Substitutions in an antibody Fv against a Clostridium Rho termination factor N-terminal domain-containing protein

Target sequence: MWFLHIKNNTEWDIQDKEHQNRLLKDIDYKVIEKVEETKPALDYDTLSYAEIQAIAKEKGLKYNGIKKVELIESLKEGE

Starting Fv: VH: EVQLVESGGGLVQPGGSLRLSCAASGFTFSDKSMHWVRQAPGKGLEWVASIYIRSGLTYYADSVKGRFTISADTSKNTAYLQMNSLRAEDTAVYYCARLKKGYSFGYWGQGTLVTVSS VL: DIQMTQSPSSLSASVGDRVTITCRASQSDVKNLAWYQQKPGKAPKLLIYSVNKLESGVPSRFSGSRSGTDFTLTISSLQPEDFATYYCQQNYKNLYTFGQGTKVEIK

This is the structural model for those sequences.
């Protein structure tokens, strides 16, 4: 169940039911709905180097000084 | 079934060398990365090295840079860890591991013991 | 390099207890965090990936959460098979770091 911390605008996915119950009563949190869309896998070969770097950065991977094909290899390992 | 089997552990003197092997099966070896994680007796887990097999791209922990080399042979579906200039603090069980979802180690071998002692 | 400071280093608990283990990242850049269980003489076993997603075959009493740089593993009702050592792990910039471990012992 997803929660938003209202004051610092942070999102939390809480799986423990006891923890969920505490947050449901906490005025600093509200339940938010996350709909996971079924999307086609990204075709990385259609993306530019800069676009691939941005995706790698967002996933917390090393993205500077890395060839496009190496970035793609690294990205696929987490999917 | 994914299987990872380490071998090559043993007793070695400080300053010596040893090569570990990780035989892999149950997946397309060249599409993946392989990783070494070690655990000193009674201690926690420490990542050592990674190789992305298709490109040959490698990463190392600072504690082993310049002394250890990770490699892979796709014709044998085997990754290697060449360990040179061994020190007492390199004494550990060495696991090979493969990533699963979320860049997490979902597959592990049984480990092989390396003892660095006089 | 990201440091993962895991606490407590050990705890004693009884069957049925709620157990909470925390890892603190030295930087906010950690995007993925995993939790592992390890029993003596065995390889680690993946419990939680991507902060809060349950690995296949892992009981639902295990859960993960995040608050800023603090990541938490919770066992809602400790079972006899849960006495083990637990580790967190992050992968920022393709460098992996484990927490120091938390040993969960029978009281």
């Amino acid at each position: 169940m997803w929660f938003l911390h209202i004051k610092n605008n942070t999102e939390w996915d809480i799986q423990d039911k006891e923890h969920q119950n505490r947050l449901l009563k906490d005025i600093d949190y509200k339940v938010i709905e996350k709909v996971e869309e079924t999307k086609p896998a990204l075709d990385y070969d259609t993306l530019s180097y800069a676009e691939i770097q941005a995706i790698a950065k967002e996933k917390g991977l090393k993205y500077n000084g890395i060839k496009k094909v190496e970035l793609i290899e690294s990205l696929k390992e987490g999917e | 079934e994914v299987q990872l089997v380490e071998s090559g552990g043993g007793l070695v003197q400080p300053g010596g060398s040893l090569r570990l092997s990780c035989a892999a099966s149950g997946f397309t070896f060249s599409d993946k990365s392989m990783h070494w994680v070690r655990q000193a007796p009674g201690k926690g887990l420490e990542w050592v090295a990674s190789i992305y097999i298709r490109s040959g791209l490698t990463y190392y922990a600072d504690s082993v840079k310049g002394r250890f080399t990770i490699s892979a042979d796709t014709s044998k579906n085997t990754a290697y860890l060449q360990m040179n200039s061994l020190r007492a603090e390199d004494t550990a069980v060495y696991y090979c591991a493969r990533l699963k979802k979320g860049y997490s180690f979902g597959y592990w071998g049984q480990g092989t013991l390396v003892t660095v002692s006089s | 390099d990201i440091q993962m400071t895991q606490s407590p280093s050990s705890l004693s608990a009884s069957v049925g207890d709620r157990v909470t283990i925390t890892c603190r990242a030295s930087q906010s850049d950690v995007k993925n965090l995993a939790w592992y269980q390890q029993k003596p003489g065995k390889a680690p076993k993946l419990l939680i990936y991507s902060v809060n997603k349950l690995e296949s075959g892992v009981p639902s009493r295990f859960s993960g959460s995040r608050s800023g740089t603090d990541f938490t593993l919770t066992i809602s009702s400790l079972q006899p098979e849960d006495f083990a050592t637990y580790y967190c792990q992050q992968n920022y910039k393709n460098l992996y770091t484990f927490g120091q471990g938390t040993k969960v012992e029978i009281k």

The site on this Clostridium protein includes a helical stretch carrying Glu70, Glu73, Ser74 and Glu77, and a neighboring loop carrying Gly60, Leu61 and Lys62. Numbering is sequential along each chain, and antibody residues are marked VH or VL. Every structure and binding effect here is computed, not measured. Each design is built on and compared with the working design, initially the starting Fv, and replaces it only if predicted to bind better.

VL Tyr92, in CDR-L3, packs against target Gly60. What would you expect Tyr92Phe to do to the strength of binding, if anything?

Prediction: Probably nothing. Phenylalanine still rests on Gly60, and VH Tyr103 picks up contact with target Lys59. The lost hydroxyl appears dispensable.

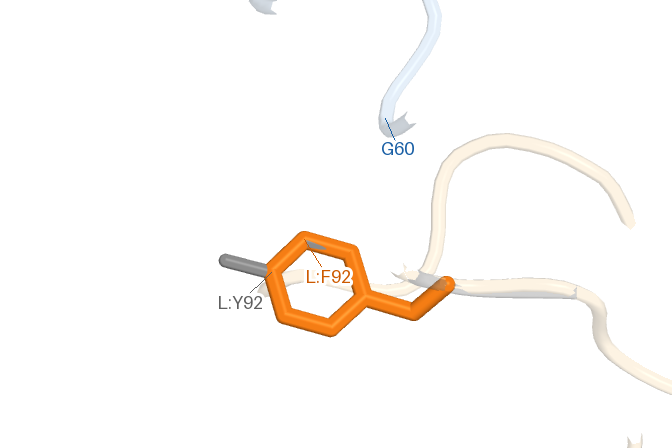
VL Tyr92Phe beside target Gly60, with the old side chain gray, the new one orange and the target blue. The close-ups each come from a single predicted structure, whose polar contacts are dashed; the text counts only contacts that most of the models share.

VL Asn94, also in CDR-L3, hydrogen-bonds to target Ser74 and the backbone of target Lys62. What is the binding verdict on Asn94Met?

Prediction: Very unfavorable, with much weaker binding. The complex cannot be placed reliably. Methionine is longer and lacks the amide, so it probably cannot replace those polar contacts.

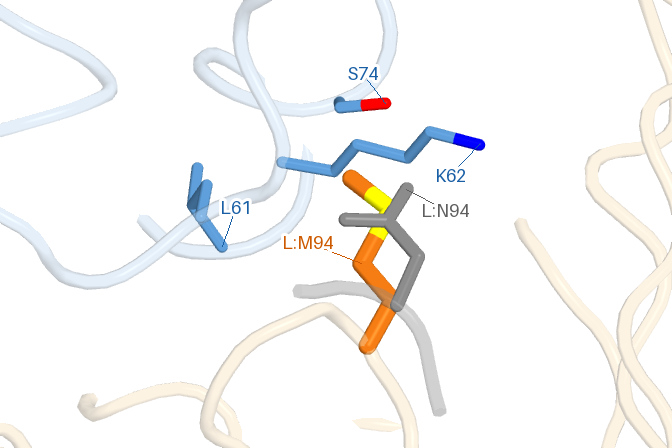
VL Asn94Met with target Leu61, Lys62 and Ser74.

VH Tyr103, in CDR-H3, packs against target Leu61, Glu77 and Gly78 and hydrogen-bonds to the backbone of Leu75. Does the Tyr103Phe variant bind more tightly than the working design?

Prediction: No; binding is weaker. No dependable pose emerges. Only the hydroxyl is removed, suggesting that its hydrogen bond helps seat the loop in this version of the interface.

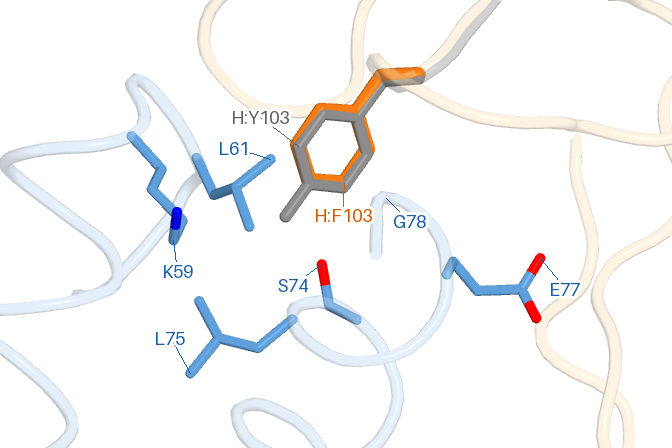
VH Tyr103Phe, laid onto the earlier pose, with target Lys59, Leu61, Ser74, Leu75, Glu77 and Gly78.

VH Ile53, in CDR-H2, only grazes target Glu73. How does Ile53Tyr look for binding?

Prediction: Poor; binding deteriorates. The binding mode becomes uncertain. So faint an original contact explains little, though a large ring may disturb the loop.

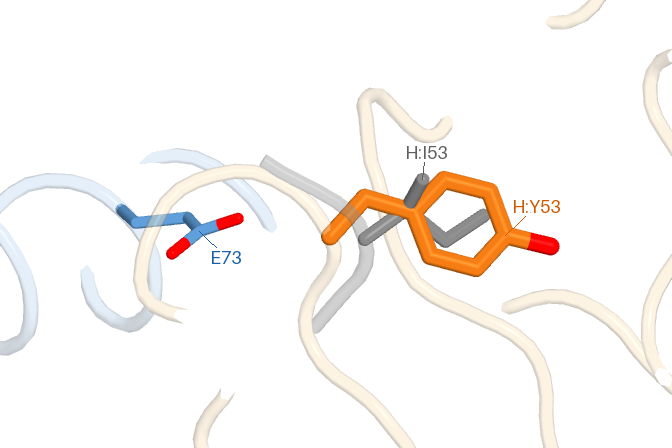
VH Ile53Tyr, laid onto the earlier pose, near target Glu73.

In CDR-H3, VH Lys100 brushes target Glu77 and Gly78, while VH Tyr103 packs nearby and bonds to the target's Leu75 backbone. What is Lys100Met + Tyr103Phe likely to do to binding?

Prediction: Likely diminish it. The pose is again unreliable. Tyr103Phe alone is already predicted to be harmful, so the cost of losing the lysine's charge, if any, is unclear.

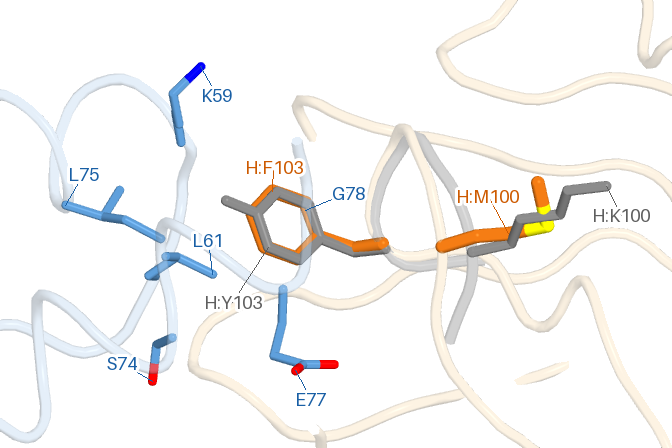
VH Lys100Met + Tyr103Phe with target Lys59, Leu61, Ser74, Leu75, Glu77 and Gly78.

VH Tyr52, in CDR-H2, lies against target Glu73, Ser74 and Glu77. What effect, if any, would you expect from Tyr52Thr?

Prediction: Probably stronger binding, and this becomes the working design. Threonine makes no lasting contact with the target, but its neighbors rearrange. VH Arg54 trades a backbone hydrogen bond to Glu73 for packing and a salt bridge, while VH Ser55 gives up its bonds to Glu73 and settles against target Glu70. A rigid aromatic ring may suit this acidic surface poorly, and removing it may free Arg54 to pair with the glutamate.

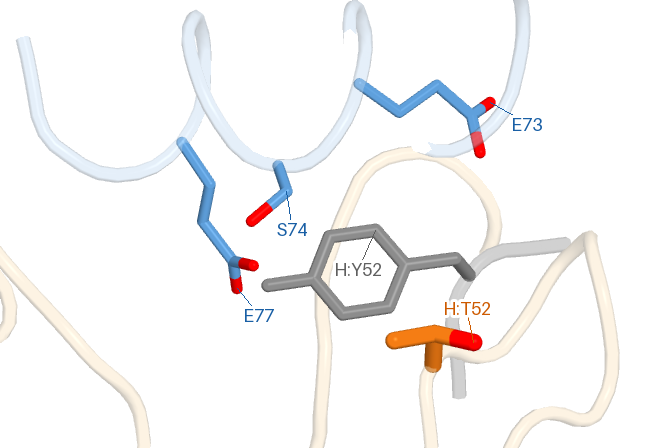
VH Tyr52Thr with target Glu73, Ser74 and Glu77.

VL Lys53, in CDR-L2, has no persistent contact with the target, and VL Tyr92 rests on target Gly60. What is the verdict on Lys53Arg + Tyr92Phe?

Prediction: Indifferent, with no real change in binding. Arginine also stays clear of the target, and phenylalanine keeps the Gly60 contact. Both substitutions are conservative, and neither is carried forward.

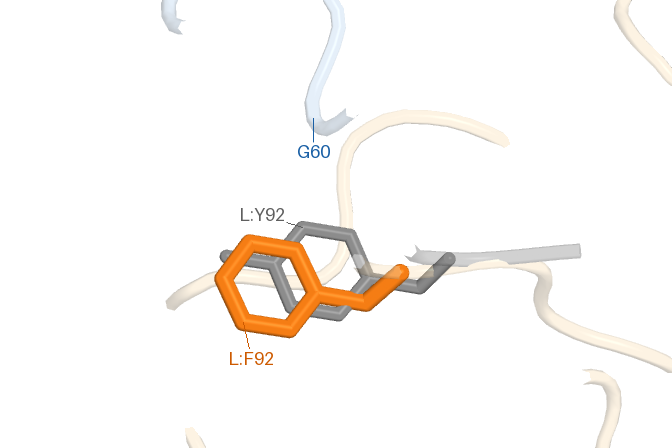
VL Tyr92Phe, one of the paired substitutions, beside target Gly60.

VH Tyr103 now packs against target Leu61 and Gly78 and hydrogen-bonds to the backbone of Ser74 and Leu75. Does the Tyr103Thr variant bind more tightly than the working design?

Prediction: No; binding is far weaker. No trustworthy pose is found. Threonine has a hydroxyl, but is probably too short to reach the same backbone atoms or fill the ring's space.

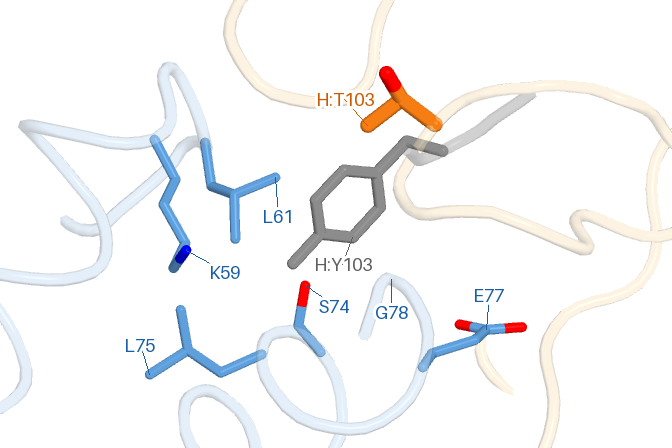
VH Tyr103Thr, laid onto the earlier pose, with target Lys59, Leu61, Ser74, Leu75, Glu77 and Gly78.

VL Lys93, in CDR-L3, forms a backbone-to-backbone hydrogen bond with target Gly60 and packs against target Lys62. How does Lys93Asn look for binding?

Prediction: Promising; binding improves, and the substitution joins the working design. The pose shifts, yet asparagine keeps the same contacts, so these alone do not explain the gain. Removing a positive charge beside Lys62 may relieve repulsion.

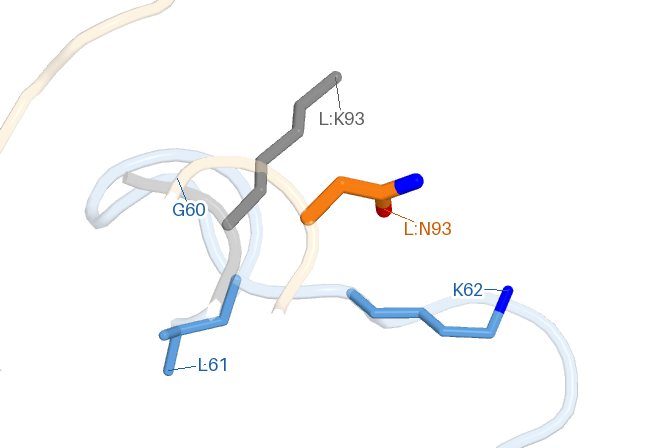
VL Lys93Asn with target Gly60, Leu61 and Lys62.

VH Asp31, in CDR-H1, is in marginal contact with target Glu73. What is Asp31Tyr likely to do to binding?

Prediction: Likely diminish it. The pose shifts and tyrosine finds no stable partner on the target. The contacts offer no clear reason for the loss.

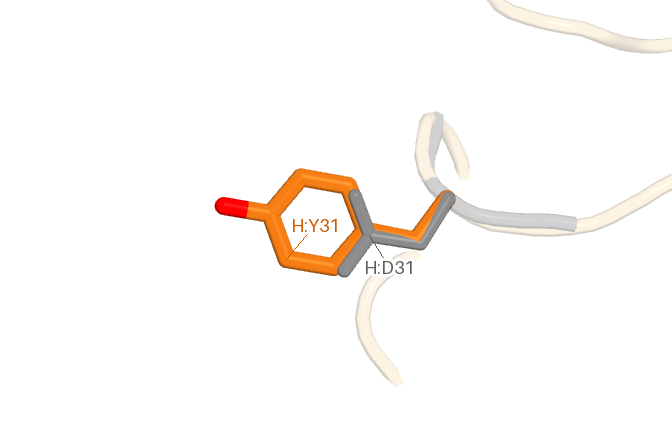
VH Asp31Tyr, with the old binder laid onto the new pose and no target residue close enough to draw.

VH Tyr103 still lies on target Leu61 and Gly78, bonded to the backbone of Ser74 and Leu75. What would you expect Tyr103Ile to do to binding, if anything?

Prediction: Probably weaken it greatly. The complex has no well-defined pose. Hydrophobicity alone seems insufficient, since branched isoleucine lacks the ring's reach and flat face as well as the hydroxyl.

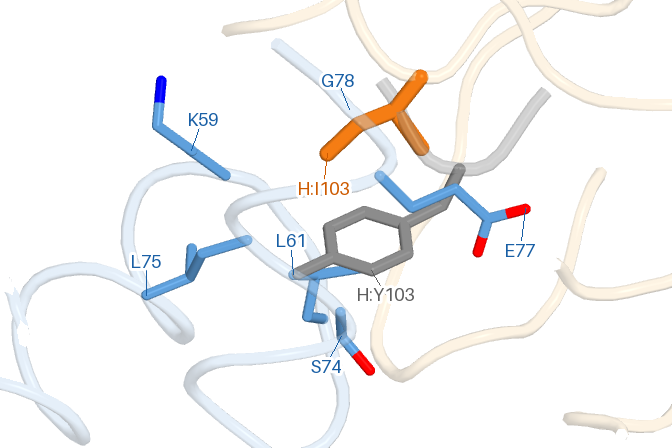
VH Tyr103Ile with target Lys59, Leu61, Ser74, Leu75, Glu77 and Gly78.

VH Thr52 makes no lasting target contact, and VL Asn91, in CDR-L3, only skims target Gly60 and Leu61. What is the binding verdict on VH Thr52Arg + VL Asn91Ile?

Prediction: Favorable, with stronger binding, and both enter the working design. In a shifted pose, Arg52 packs against target Glu70 and Glu73, forms salt bridges with them and Glu77, and hydrogen-bonds to Ser74. Ile91 packs on Gly60. VH Ser55 gains a hydrogen bond to Glu70, VH Lys101 reaches target Glu79 and VH Tyr103 meets target Lys59, while VL Lys31 leaves Lys59 and VL Tyr92 leaves Gly60. A long, flexible cation plausibly suits the glutamate cluster, but neither substitution is tested alone, so the credit cannot be divided.

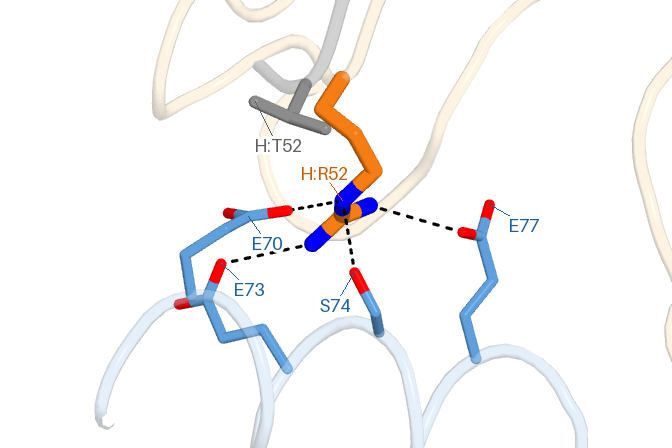
VH Thr52Arg, one of the paired substitutions, with target Glu70, Glu73, Ser74 and Glu77.

VH Tyr103 now packs against target Lys59, Leu61, Ser74 and Gly78, keeping its hydrogen bonds to the Ser74 and Leu75 backbone. Does Tyr103Phe bind more tightly than this working design?

Prediction: No, binding is essentially unchanged, and tyrosine stays. Phenylalanine keeps the packing without the hydrogen bonds. The same substitution is predicted to hurt the starting Fv, so the hydroxyl may matter less once other contacts steady the interface.

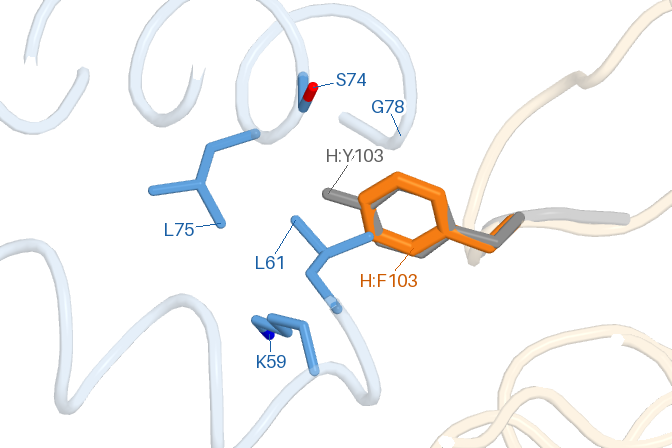
VH Tyr103Phe with target Lys59, Leu61, Ser74, Leu75 and Gly78.

VH Tyr59, at the edge of CDR-H2, packs against target Lys62. How does Tyr59Leu look for binding?

Prediction: Poor; binding deteriorates. Leucine still touches Lys62, but VH Arg52 loses its hold on target Glu70 and Ser74. New packing by VH Lys32 on target Glu77, VH Tyr103 on Leu75 and VL Asn32 on Lys59 apparently does not compensate. The ring may help position the loop around Arg52.

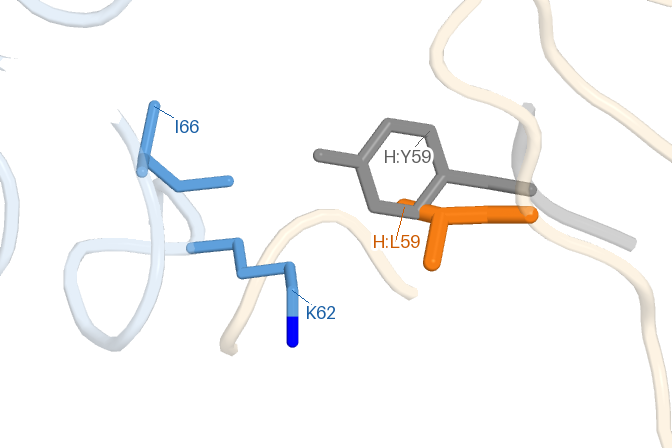
VH Tyr59Leu with target Lys62 and Ile66.

VH Arg52 bridges target Glu70, Glu73 and Glu77 and bonds to Ser74, while VH Tyr103 packs among target Lys59, Leu61, Ser74 and Gly78 and bonds to the backbone. What is Arg52Lys + Tyr103Ser likely to do to binding?

Prediction: Likely diminish it. The pose shifts, with Lys52 holding only Ser74 and Glu77, and Ser103 scarcely reaching Leu61 and Gly78. VH Leu57 leaves target Ile66, although VH Lys32 gains packing on Glu77 and VL Asn32 on Lys59. Lysine's compact charged tip and serine's small size could both contribute, and their effects cannot be separated.

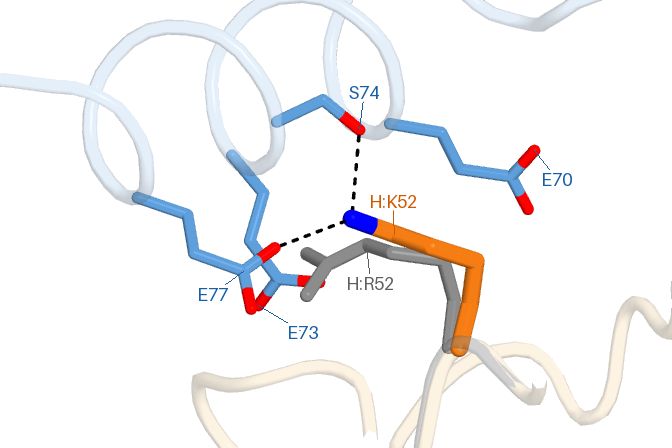
VH Arg52Lys, one of the paired substitutions, with target Glu70, Glu73, Ser74 and Glu77.

The best design overall carries VH Tyr52Arg + VL Asn91Ile + VL Lys93Asn. It is predicted to bind far better than the starting Fv, with moderate confidence in the modelled interface.

Best design: VH: EVQLVESGGGLVQPGGSLRLSCAASGFTFSDKSMHWVRQAPGKGLEWVASIRIRSGLTYYADSVKGRFTISADTSKNTAYLQMNSLRAEDTAVYYCARLKKGYSFGYWGQGTLVTVSS VL: DIQMTQSPSSLSASVGDRVTITCRASQSDVKNLAWYQQKPGKAPKLLIYSVNKLESGVPSRFSGSRSGTDFTLTISSLQPEDFATYYCQQIYNNLYTFGQGTKVEIK

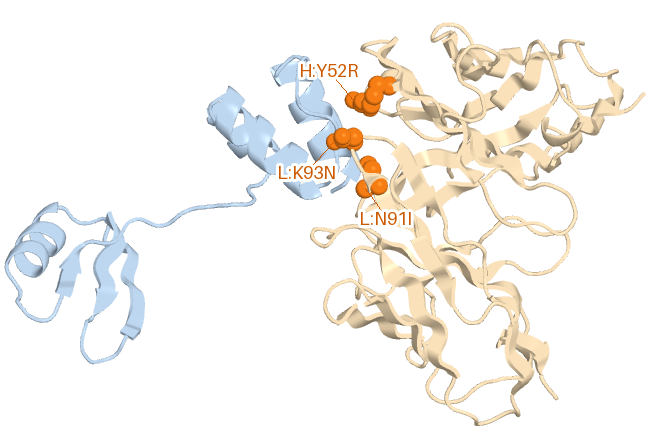
The whole complex, with the target pale blue, the Fv pale orange and side chains that differ from the start as orange spheres.

Against the target's Glu70, Glu73 and Glu77, the predictions favor positive side chains in CDR-H2: arginine at VH 52, alongside VH Arg54, with VH Tyr59 resting on target Lys62. Between target Leu61 and Gly78 they favor an aromatic ring at VH 103, where tyrosine is the safer choice and phenylalanine suffices only in the improved interface. Along target Gly60 to Lys62 they favor neutral asparagines at VL 93 and 94, which hydrogen-bond to the backbone. Isoleucine at VL 91 fits here too, though its support comes only from the pairing with Arg52.

The predictions argue against small or branched residues at VH 103, methionine at VL 94, lysine at VL 93, leucine at VH 59, and tyrosine at VH 31, 52 or 53.